# Redesigning an antibody Fv against a HicB family antitoxin

Our target was a type II toxin-antitoxin system HicB family antitoxin from Negativicutes.

Target sequence: MEKMAYPVIFEKENDGYFVTVPDLNINTQGENLPEAIMMARDLISLYILDNEEEGKKIALPNTVKFELSKGAILSYVDIDMASYRKKYGSKTVKKNCTIPAWLNNKAEELNINFSKTLQEALMKKIS

Starting Fv, numbered sequentially along each chain: VH: EVQLQQSGAELVRPGALVKLSCKASGFTFTRYRIHWVKQRPEQGLELIGWIQLTRDEKIYDPKFQDKASITADTSSNTAYLQLSSLTSEDTAVYYCARQAGFFKLYWGQGTTLTVSS VL: DIKMTQSPSSMSASLGESVTITCKASRDIYDHVSWYQQKPWKSPKTLIYYTDKLKDGVPSRFSGSGSGQDYSLTISSLESDDTATYYCLQYLRTPPTFGSGTKLELK

Folding the sequences together gives this model.
């Protein structure tokens, strides 16, 4: 699931907003509401990325009841993991792998770009 | 106004134990990460670790796990850094800092610790 | 741990000049970098957060840029008040780690 929306609770404080994401049990802050919303999106996206790198499961958005303090704002914050990875995924790494010699020879004969082909195949499998 | 008031300078002997304090005001103490940062003379900044009470969270840089203990007292809105088995390498200025979003830091004035025989 | 390699370690520049300080992370940090200024005998203060966002009250002659592993702080139109040591910090992974600092002196 590459696109999601999590419920987020924004509580006004003296110097900004305290931000809570109940489904994930994480929090952050912003000094004004636009920053708090941006922090929520970054926090959730990074939390998802971290847990994916560790092979952990991520709680999907499923909280429907909220105990809100007076004046708290409840809003859904959209997450687009494909866009998040594209924005930050320009770095390449080297991977050592093996393939059958006949496949290598055919691929070289056809001038196939190994790195591009591998990247496209992996992208298809994670979508 | 966010303020972090740190305890005064300390002069201690090697092998001793010291407890530095950082009194917070102007924000909800339990909701923010309070960091401790070490700066040796003429050297850079090293993050020791932090505490955030609403998450029941204490995190240490591995280099400091056997050196430092971070605690807090909600009744006085004070964070503490305890340093044990002091050596000359512990001579430094120690800062506390409150983290806001995007790792914006609001710093205390620093506490100078001198470890001298 | 993510290593932040900051350069140069020191520099001298004249009033009105432009200087650039760089930090290279040992892996992608997805723009999770902040920059701090520490004047002699003072506590550090935040200048730039999230790569290029200017903290309130910081003059617009300070700017940040970068992506992936490579990040920069640029100070245009240097003023005498800019004499300080500048640090980058990555906060993508625990533990957050500082660069080694760049000492800037005005001629």
């Amino acid at each position: 699931m590459e696109k999601m929306a999590y419920p987020v609770i924004f509580e006004k404080e003296n110097d900004g907003y305290f931000v809570t994401v109940p489904d994930l049990n994480i929090n952050t802050q912003g000094e004004n509401l636009p920053e708090a919303i941006m922090m929520a999106r970054d926090l959730i996206s990074l939390y998802i990325l971290d847990n994916e790198e560790e092979g952990k499961k991520i709680a999907l958005p499923n909280t429907v009841k909220f105990e809100l303090s007076k004046g708290a704002i409840l809003s859904y914050v959209d997450i687009d993991m494909a866009s998040y990875r594209k924005k930050y995924g320009s770095k390449t790494v080297k991977k050592n792998c093996t393939i059958p010699a006949w496949l290598n020879n055919k691929a070289e004969e056809l001038n196939i770009n190994f790195s591009k082909t591998l990247q496209e195949a992996l992208m298809k499998k994670i979508s | 106004e966010v303020q972090l008031q740190q305890s005064g300078a300390e002069l201690v002997r090697p092998g001793a134990l010291v407890k530095l304090s950082c009194k917070a005001s102007g924000f909800t103490f339990t909701r923010y990460r309070i960091h401790w940062v070490k700066q040796r003379p003429e050297q850079g900044l090293e993050l020791i670790g932090w505490i955030q009470l609403t998450r029941d969270e204490k995190i240490y840089d591995p280099k400091f796990q056997d050196k430092a203990s971070i605690t807090a007292d909600t009744s006085s809105n004070t964070a503490y850094l305890q340093l044990s088995s002091l050596t000359s390498e512990d001579t430094a200025v120690y800062y506390c800092a409150r983290q806001a979003g995007f790792f914006k830091l609001y710093w205390g004035q620093g506490t100078t610790l001198t470890v001298s025989s | 741990d993510i290593k932040m390699t900051q350069s140069p370690s020191s520099m001298s520049a004249s009033l009105g000049e432009s200087v650039t300080i760089t930090c290279k992370a040992s892996r992608d940090i997805y723009d999770h970098v902040s920059w701090y200024q520490q004047k002699p005998w003072k506590s550090p203060k935040t200048l730039i957060y999230y790569t290029d966002k200017l903290k309130d009250g910081v003059p617009s002659r300070f700017s940040g840029s970068g992506s992936g592993q490579d990040y920069s702080l640029t100070i245009s139109s240097l003023e005498s008040d800019d004499t300080a040591t500048y640090y980058c910090l990555q906060y993508l992974r625990t533990p957050p780690t500082f660069g080694s600092g760049t000492k800037l002196e005005l001629k």

All structures and effects on binding here were computed, and none was tested by experiment.

## 1. H:R31M and H:R55H

We begin with H:R31M and H:R55H, where H: marks the heavy chain, L: the light chain, and no prefix the target. H:Arg31 had formed salt bridges with Glu11 and Glu13, rested on Phe18 and made a backbone hydrogen bond to Gln29. H:Arg55 had bonded to the Asn25 backbone and lain against Ile26 and Asn27.

The pair was predicted to be harmful, so the starting design remained the parent, our best so far. Both new side chains touched Phe18, the methionine also met Glu13, and the histidine bonded to Asn27. But the pose shifted, and neighboring hydrogen bonds to Glu13 and Asn27 disappeared. Removing a positive charge beside the glutamates was a likely cost.

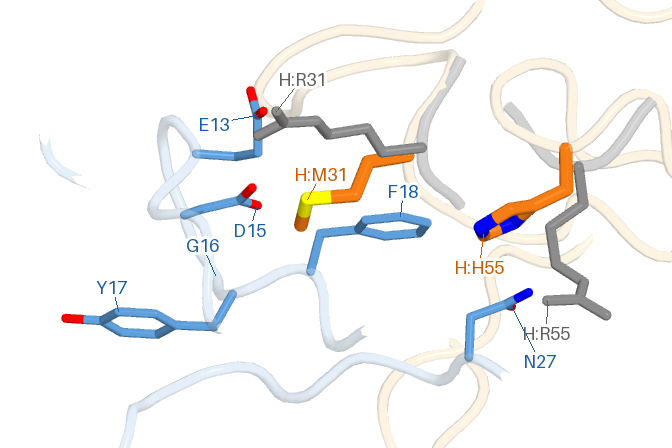
H:R31M and H:R55H near Glu13, Phe18 and Asn27, with the old binder laid onto the new pose, old side chains gray, new ones orange and target residues blue. Throughout, dashed lines are the polar contacts of just the one model drawn; the text goes by what most predictions agree on, which may be fewer bonds.

## 2. L:D28L and L:L92V

Now to the light chain, with L:D28L and L:L92V. L:Asp28 had only grazed Tyr88, while L:Leu92 had sat against Leu46 on a target helix.

This mutant was predicted to be helpful and became the parent. The valine kept the Leu46 contact, and the new leucine found no steady partner. Elsewhere, hydrogen bonds appeared from the H:Gly101 backbone to Gln29 and from L:Tyr30 to Glu53. Shedding a negative charge may have suited this acidic target, though the local contacts explained little.

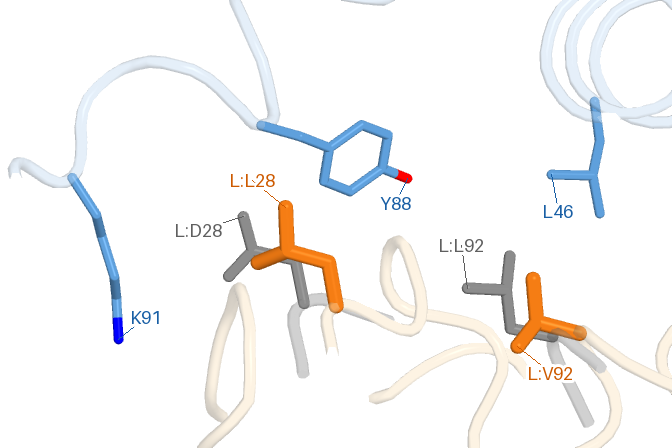
L:L92V and L:D28L with Leu46, Tyr88 and Lys91.

## 3. H:R31K and L:H32N

Next came H:R31K and L:H32N. The arginine had bridged Glu11 and Glu13 beside Phe18, and the histidine had hydrogen-bonded to Asp42 while touching Leu46.

The prediction was strongly harmful, and the parent stayed. Lysine kept Glu11 and Phe18 but missed Glu13, asparagine scarcely reached Asp42 or Leu46, and L:Tyr50 lost its bond to Tyr88. Probably lysine could not span the glutamates as arginine's broad tip did, or asparagine was too short, or both.

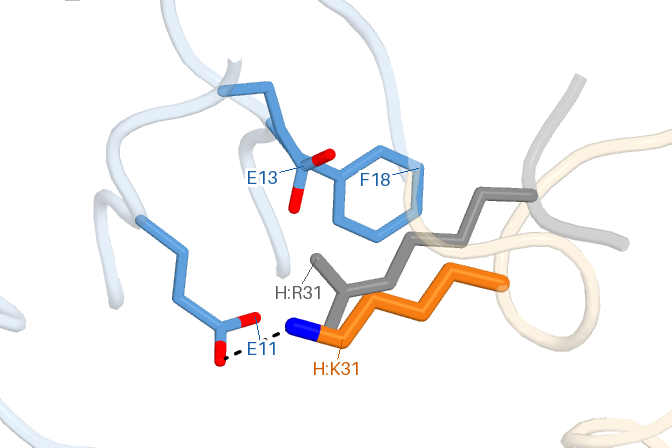
H:R31K with Glu11, Glu13 and Phe18.

## 4. H:Q52D and L:Y30I

H:Q52D replaced a glutamine bonded to Asn27. Its companion, L:Y30I, replaced a tyrosine that had touched Leu49 and Tyr88, with hydrogen bonds to Glu53 and, through its backbone, Tyr88.

Together they were predicted to be harmless, but brought no gain and were dropped. The aspartate made no lasting contact, while isoleucine settled against Tyr84, Lys87 and Tyr88. L:Asp31 and L:Tyr50 lost contacts with Tyr88, but H:Thr54 picked up Phe18 and Asn27, perhaps balancing the account.

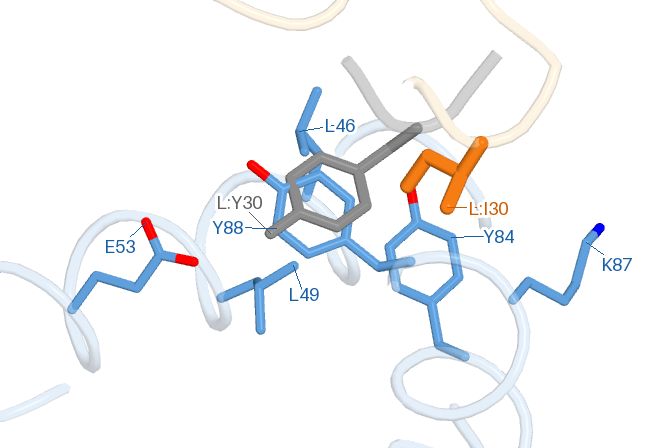
L:Y30I with Leu49, Glu53, Tyr84, Lys87 and Tyr88.

## 5. H:Y32H and H:R55N

What about H:Y32H with H:R55N? In the parent, the tyrosine had leaned on Gln29 and the arginine had bonded to the Asn25 backbone.

The predicted effect was neutral, leaving the parent in place. Histidine still leaned on Gln29, whereas asparagine only brushed Asn27, and the H:Gly101 bond to Gln29 vanished. Apparently neither that bond nor an arginine at H:55 was essential.

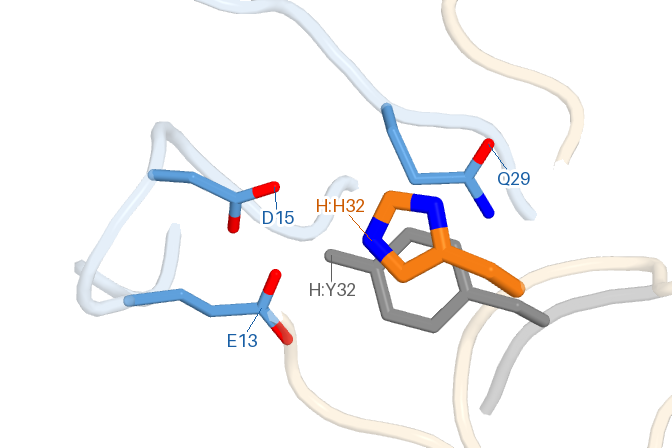
H:Y32H with Glu13, Asp15 and Gln29.

## 6. H:G101F and L:D56N

This mutant combined H:G101F in CDR-H3 with L:D56N in CDR-L2. The glycine had made its backbone bond to Gln29, and the aspartate had sat near the similarly charged Glu31.

It was predicted to be very harmful and was discarded. Yet look at the new contacts: phenylalanine kept the bond and pressed against Gln29, Gly30, Glu31, Glu35 and Met39, while asparagine bonded to Glu31. Around them, however, H:Lys104 lost its salt bridge to Glu35, and H:Phe102 and L:Lys53 both lost Met38. The ring may have made room for itself by displacing its neighbors.

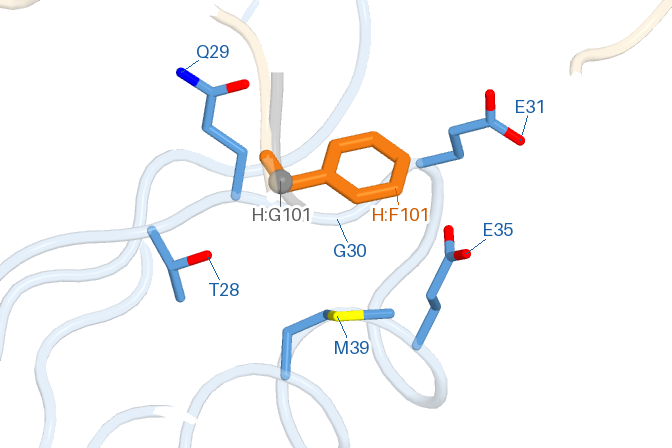
H:G101F with Gln29, Gly30, Glu31, Glu35 and Met39.

## 7. H:A100N and L:Y30H

H:A100N altered an alanine in faint contact with Gln29. L:Y30H revisited the tyrosine that had reached Leu49, Glu53 and Tyr88.

These changes were predicted to be helpful, and both were carried forward. Histidine lay against Tyr88 and bonded to its backbone, and L:Leu28 now touched Ser90. The asparagine merely skimmed Asp15 and the stretch from Gln29 to Glu31. A smaller, polar ring plausibly fitted better beside Tyr88, although neither change was tested alone.

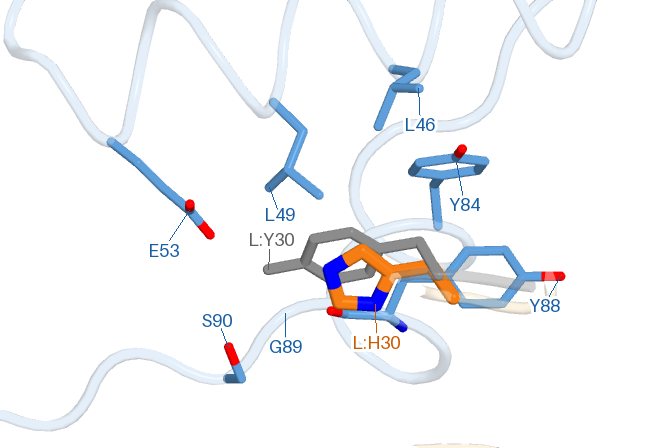
L:Y30H with Leu49, Glu53, Tyr88 and Ser90.

## 8. H:R55Q and L:R93K

Then two arginines were exchanged, through H:R55Q and L:R93K. The first had bonded to the Asn25 backbone and touched Asn27, and the second had paired with Asp50 and Glu53.

A helpful prediction made this the new parent. Glutamine preserved the old contacts and added a hydrogen bond to Asn27. Lysine retained only Asp50, and L:Leu28 slipped off Ser90. An amide, able to both donate and accept hydrogen bonds, may have matched the target strand well enough to outweigh those losses.

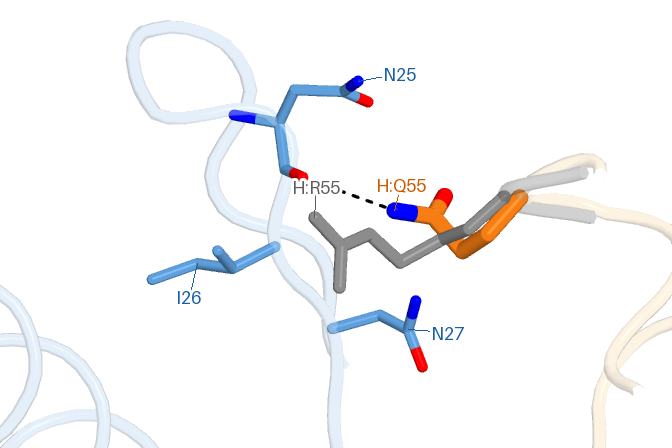
H:R55Q with Asn25, Ile26 and Asn27.

## 9. H:I34M and H:F102E

Consider H:I34M with H:F102E. The isoleucine had made no stable contact with the target, while the phenylalanine had rested on Met38 and Met39.

This was predicted to be harmless, though no improvement, so the parent stood. Methionine stayed clear of the target. Glutamate touched Met39 and Asp42, despite sharing the latter's charge, and L:His32 stopped resting on Asp42. The contacts did not explain why this was tolerated.

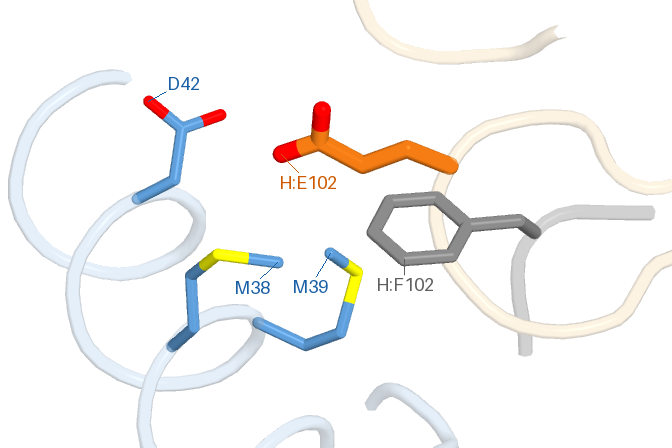
H:F102E with Met38, Met39 and Asp42.

## 10. H:Y32L and L:L28N

H:Y32L and L:L28N changed the first CDR of each chain. The tyrosine had lain against Gln29, and the leucine had hovered at the edge of Tyr88 and Gly89.

The combination was predicted to be harmful and was not kept. Asparagine bonded to Ser90 and the Tyr88 backbone, but H:Leu32 lost touch with the target. Despite some gains nearby, the bonds from H:Gln55 to Asn27 and H:Gly101 to Gln29 also went. Since histidine had been tolerated at H:32, a flat ring there may have helped seat the heavy chain.

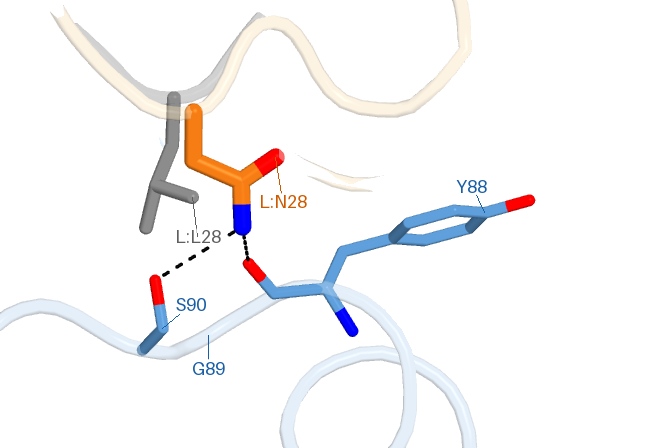
L:L28N with Tyr88, Gly89 and Ser90.

## 11. H:F102W and L:K93R

H:F102W enlarged the ring lying on Met38 and Met39, and L:K93R restored arginine where lysine had paired with Asp50.

Predicted binding was essentially unchanged, and the parent was retained. Tryptophan kept the methionine contacts and hydrogen-bonded to Asp42, arginine regained Glu53, and L:Lys53 lost Met38. The added polar contacts may have been worth little more than the contacts with water they replaced.

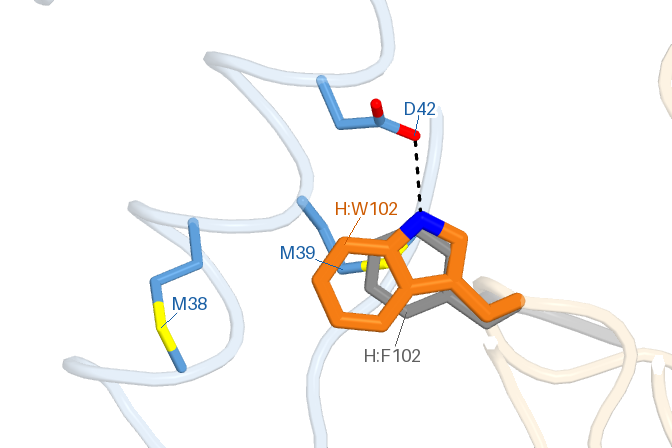
H:F102W with Met38, Met39 and Asp42.

## 12. H:F102I and L:Y50R

The same phenylalanine on Met38 and Met39 changed again in H:F102I, now alongside L:Y50R. L:Tyr50 had rested on Asp42 and hydrogen-bonded to both it and Tyr88.

Here the changes were predicted to be harmful, and neither survived. Isoleucine only skirted Thr28, Asp42 and Leu43, while arginine formed a salt bridge with Asp42 but gave up Tyr88. Recall that glutamate and tryptophan at H:102 had both kept Met39. Losing that contact, or the tyrosine ring, could have been the cost.

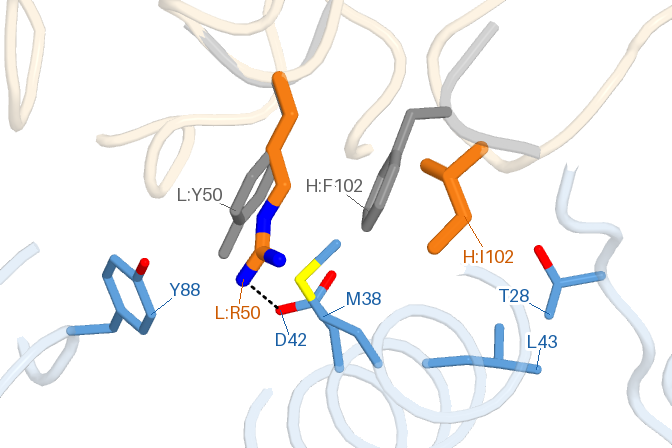
H:F102I and L:Y50R with Thr28, Met38, Asp42, Leu43 and Tyr88, the old binder laid onto the new pose.

## 13. H:G26Q and H:G101N

H:G26Q and H:G101N gave side chains to two glycines, whose backbones had bonded to Asn14 and Gln29 respectively.

The mutant was set aside, predicted to be severely harmful. Both backbone bonds were gone, and glutamine hardly reached Asn14. Asparagine touched Gln29 and Met39 and bonded to Glu35, while H:Gln55 lost its bond to Asn27. Together with mutant 6, this suggested that H:101 needed glycine's small size or flexibility, though a second change accompanied each test.

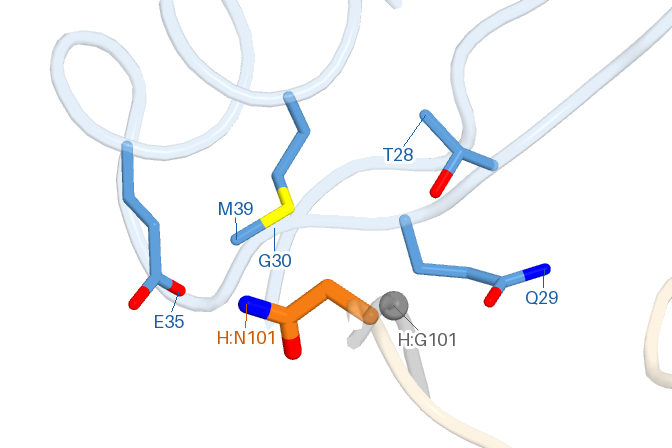
H:G101N with Gln29, Glu35 and Met39.

## 14. H:R31Y and H:T54R

H:R31Y replaced the arginine that had engaged Glu11, Glu13, Phe18 and Gln29. H:T54R put an arginine where threonine had lightly touched Phe18.

The predicted effect was strongly harmful, so the parent held. Tyrosine kept the same neighbors without the salt bridges, and H:Arg54 paired with Glu11 beside Phe18. Hydrogen bonds to Asn14 and Asn25 were lost, as was that from H:Gly101 to Gln29. As with methionine and lysine at H:31, the Glu13 salt bridge was missing, a plausible common cause.

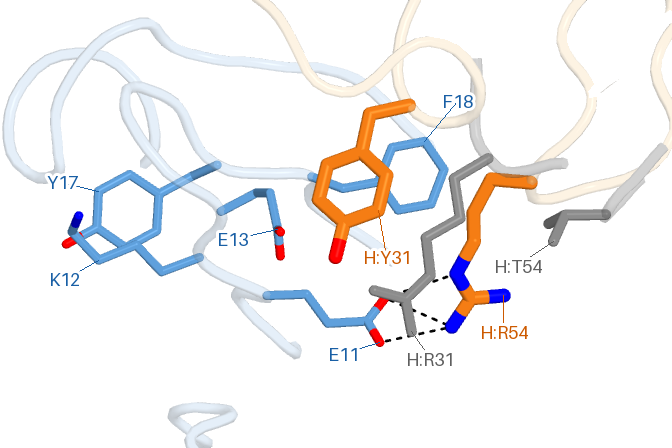
H:R31Y and H:T54R with Glu11, Glu13 and Phe18.

## The final design and what the target wants

Mutant 8 was the best overall, predicted to bind far better than the start, with a confidently modeled interface. It carried H:R55Q, H:A100N, L:D28L, L:Y30H, L:L92V and L:R93K.

Final sequence: VH: EVQLQQSGAELVRPGALVKLSCKASGFTFTRYRIHWVKQRPEQGLELIGWIQLTQDEKIYDPKFQDKASITADTSSNTAYLQLSSLTSEDTAVYYCARQNGFFKLYWGQGTTLTVSS VL: DIKMTQSPSSMSASLGESVTITCKASRLIHDHVSWYQQKPWKSPKTLIYYTDKLKDGVPSRFSGSGSGQDYSLTISSLESDDTATYYCLQYVKTPPTFGSGTKLELK

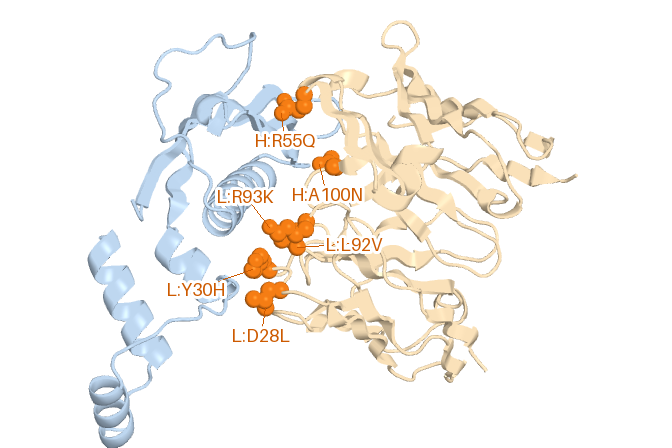
The whole final complex, with the target pale blue, the binder pale orange and side chains that differ from the start as orange spheres.

So what should we take home? Changes always came in pairs, so each lesson is an inference. On the heavy chain, the predictions favored arginine at H:31 to span Glu11 and Glu13, a ring at H:32 against Gln29, glutamine at H:55 along Asn25 and Asn27, and glycine at H:101. H:102 was more permissive, accepting side chains that still reached Met39. H:Arg98 and H:Lys104, never varied, supplied positive charge opposite Asp15, Glu31 and Glu35.

On the light chain, they favored hydrogen-bonding rings facing the target's helices: histidine at L:30 for Tyr88, histidine at L:32 for Asp42, and tyrosine at L:50 for both. Around these sat leucine at L:28, a compact hydrophobic residue at L:92 on Leu46, and a positive charge at L:93 opposite Asp50.

The predictions argued against replacing H:Arg31, even with lysine, adding a side chain at H:101, or giving up the rings at H:32, L:32 and L:50. They also warned against judging a change by its own new contacts, since several mutants gained locally while their neighbors lost hold of the target.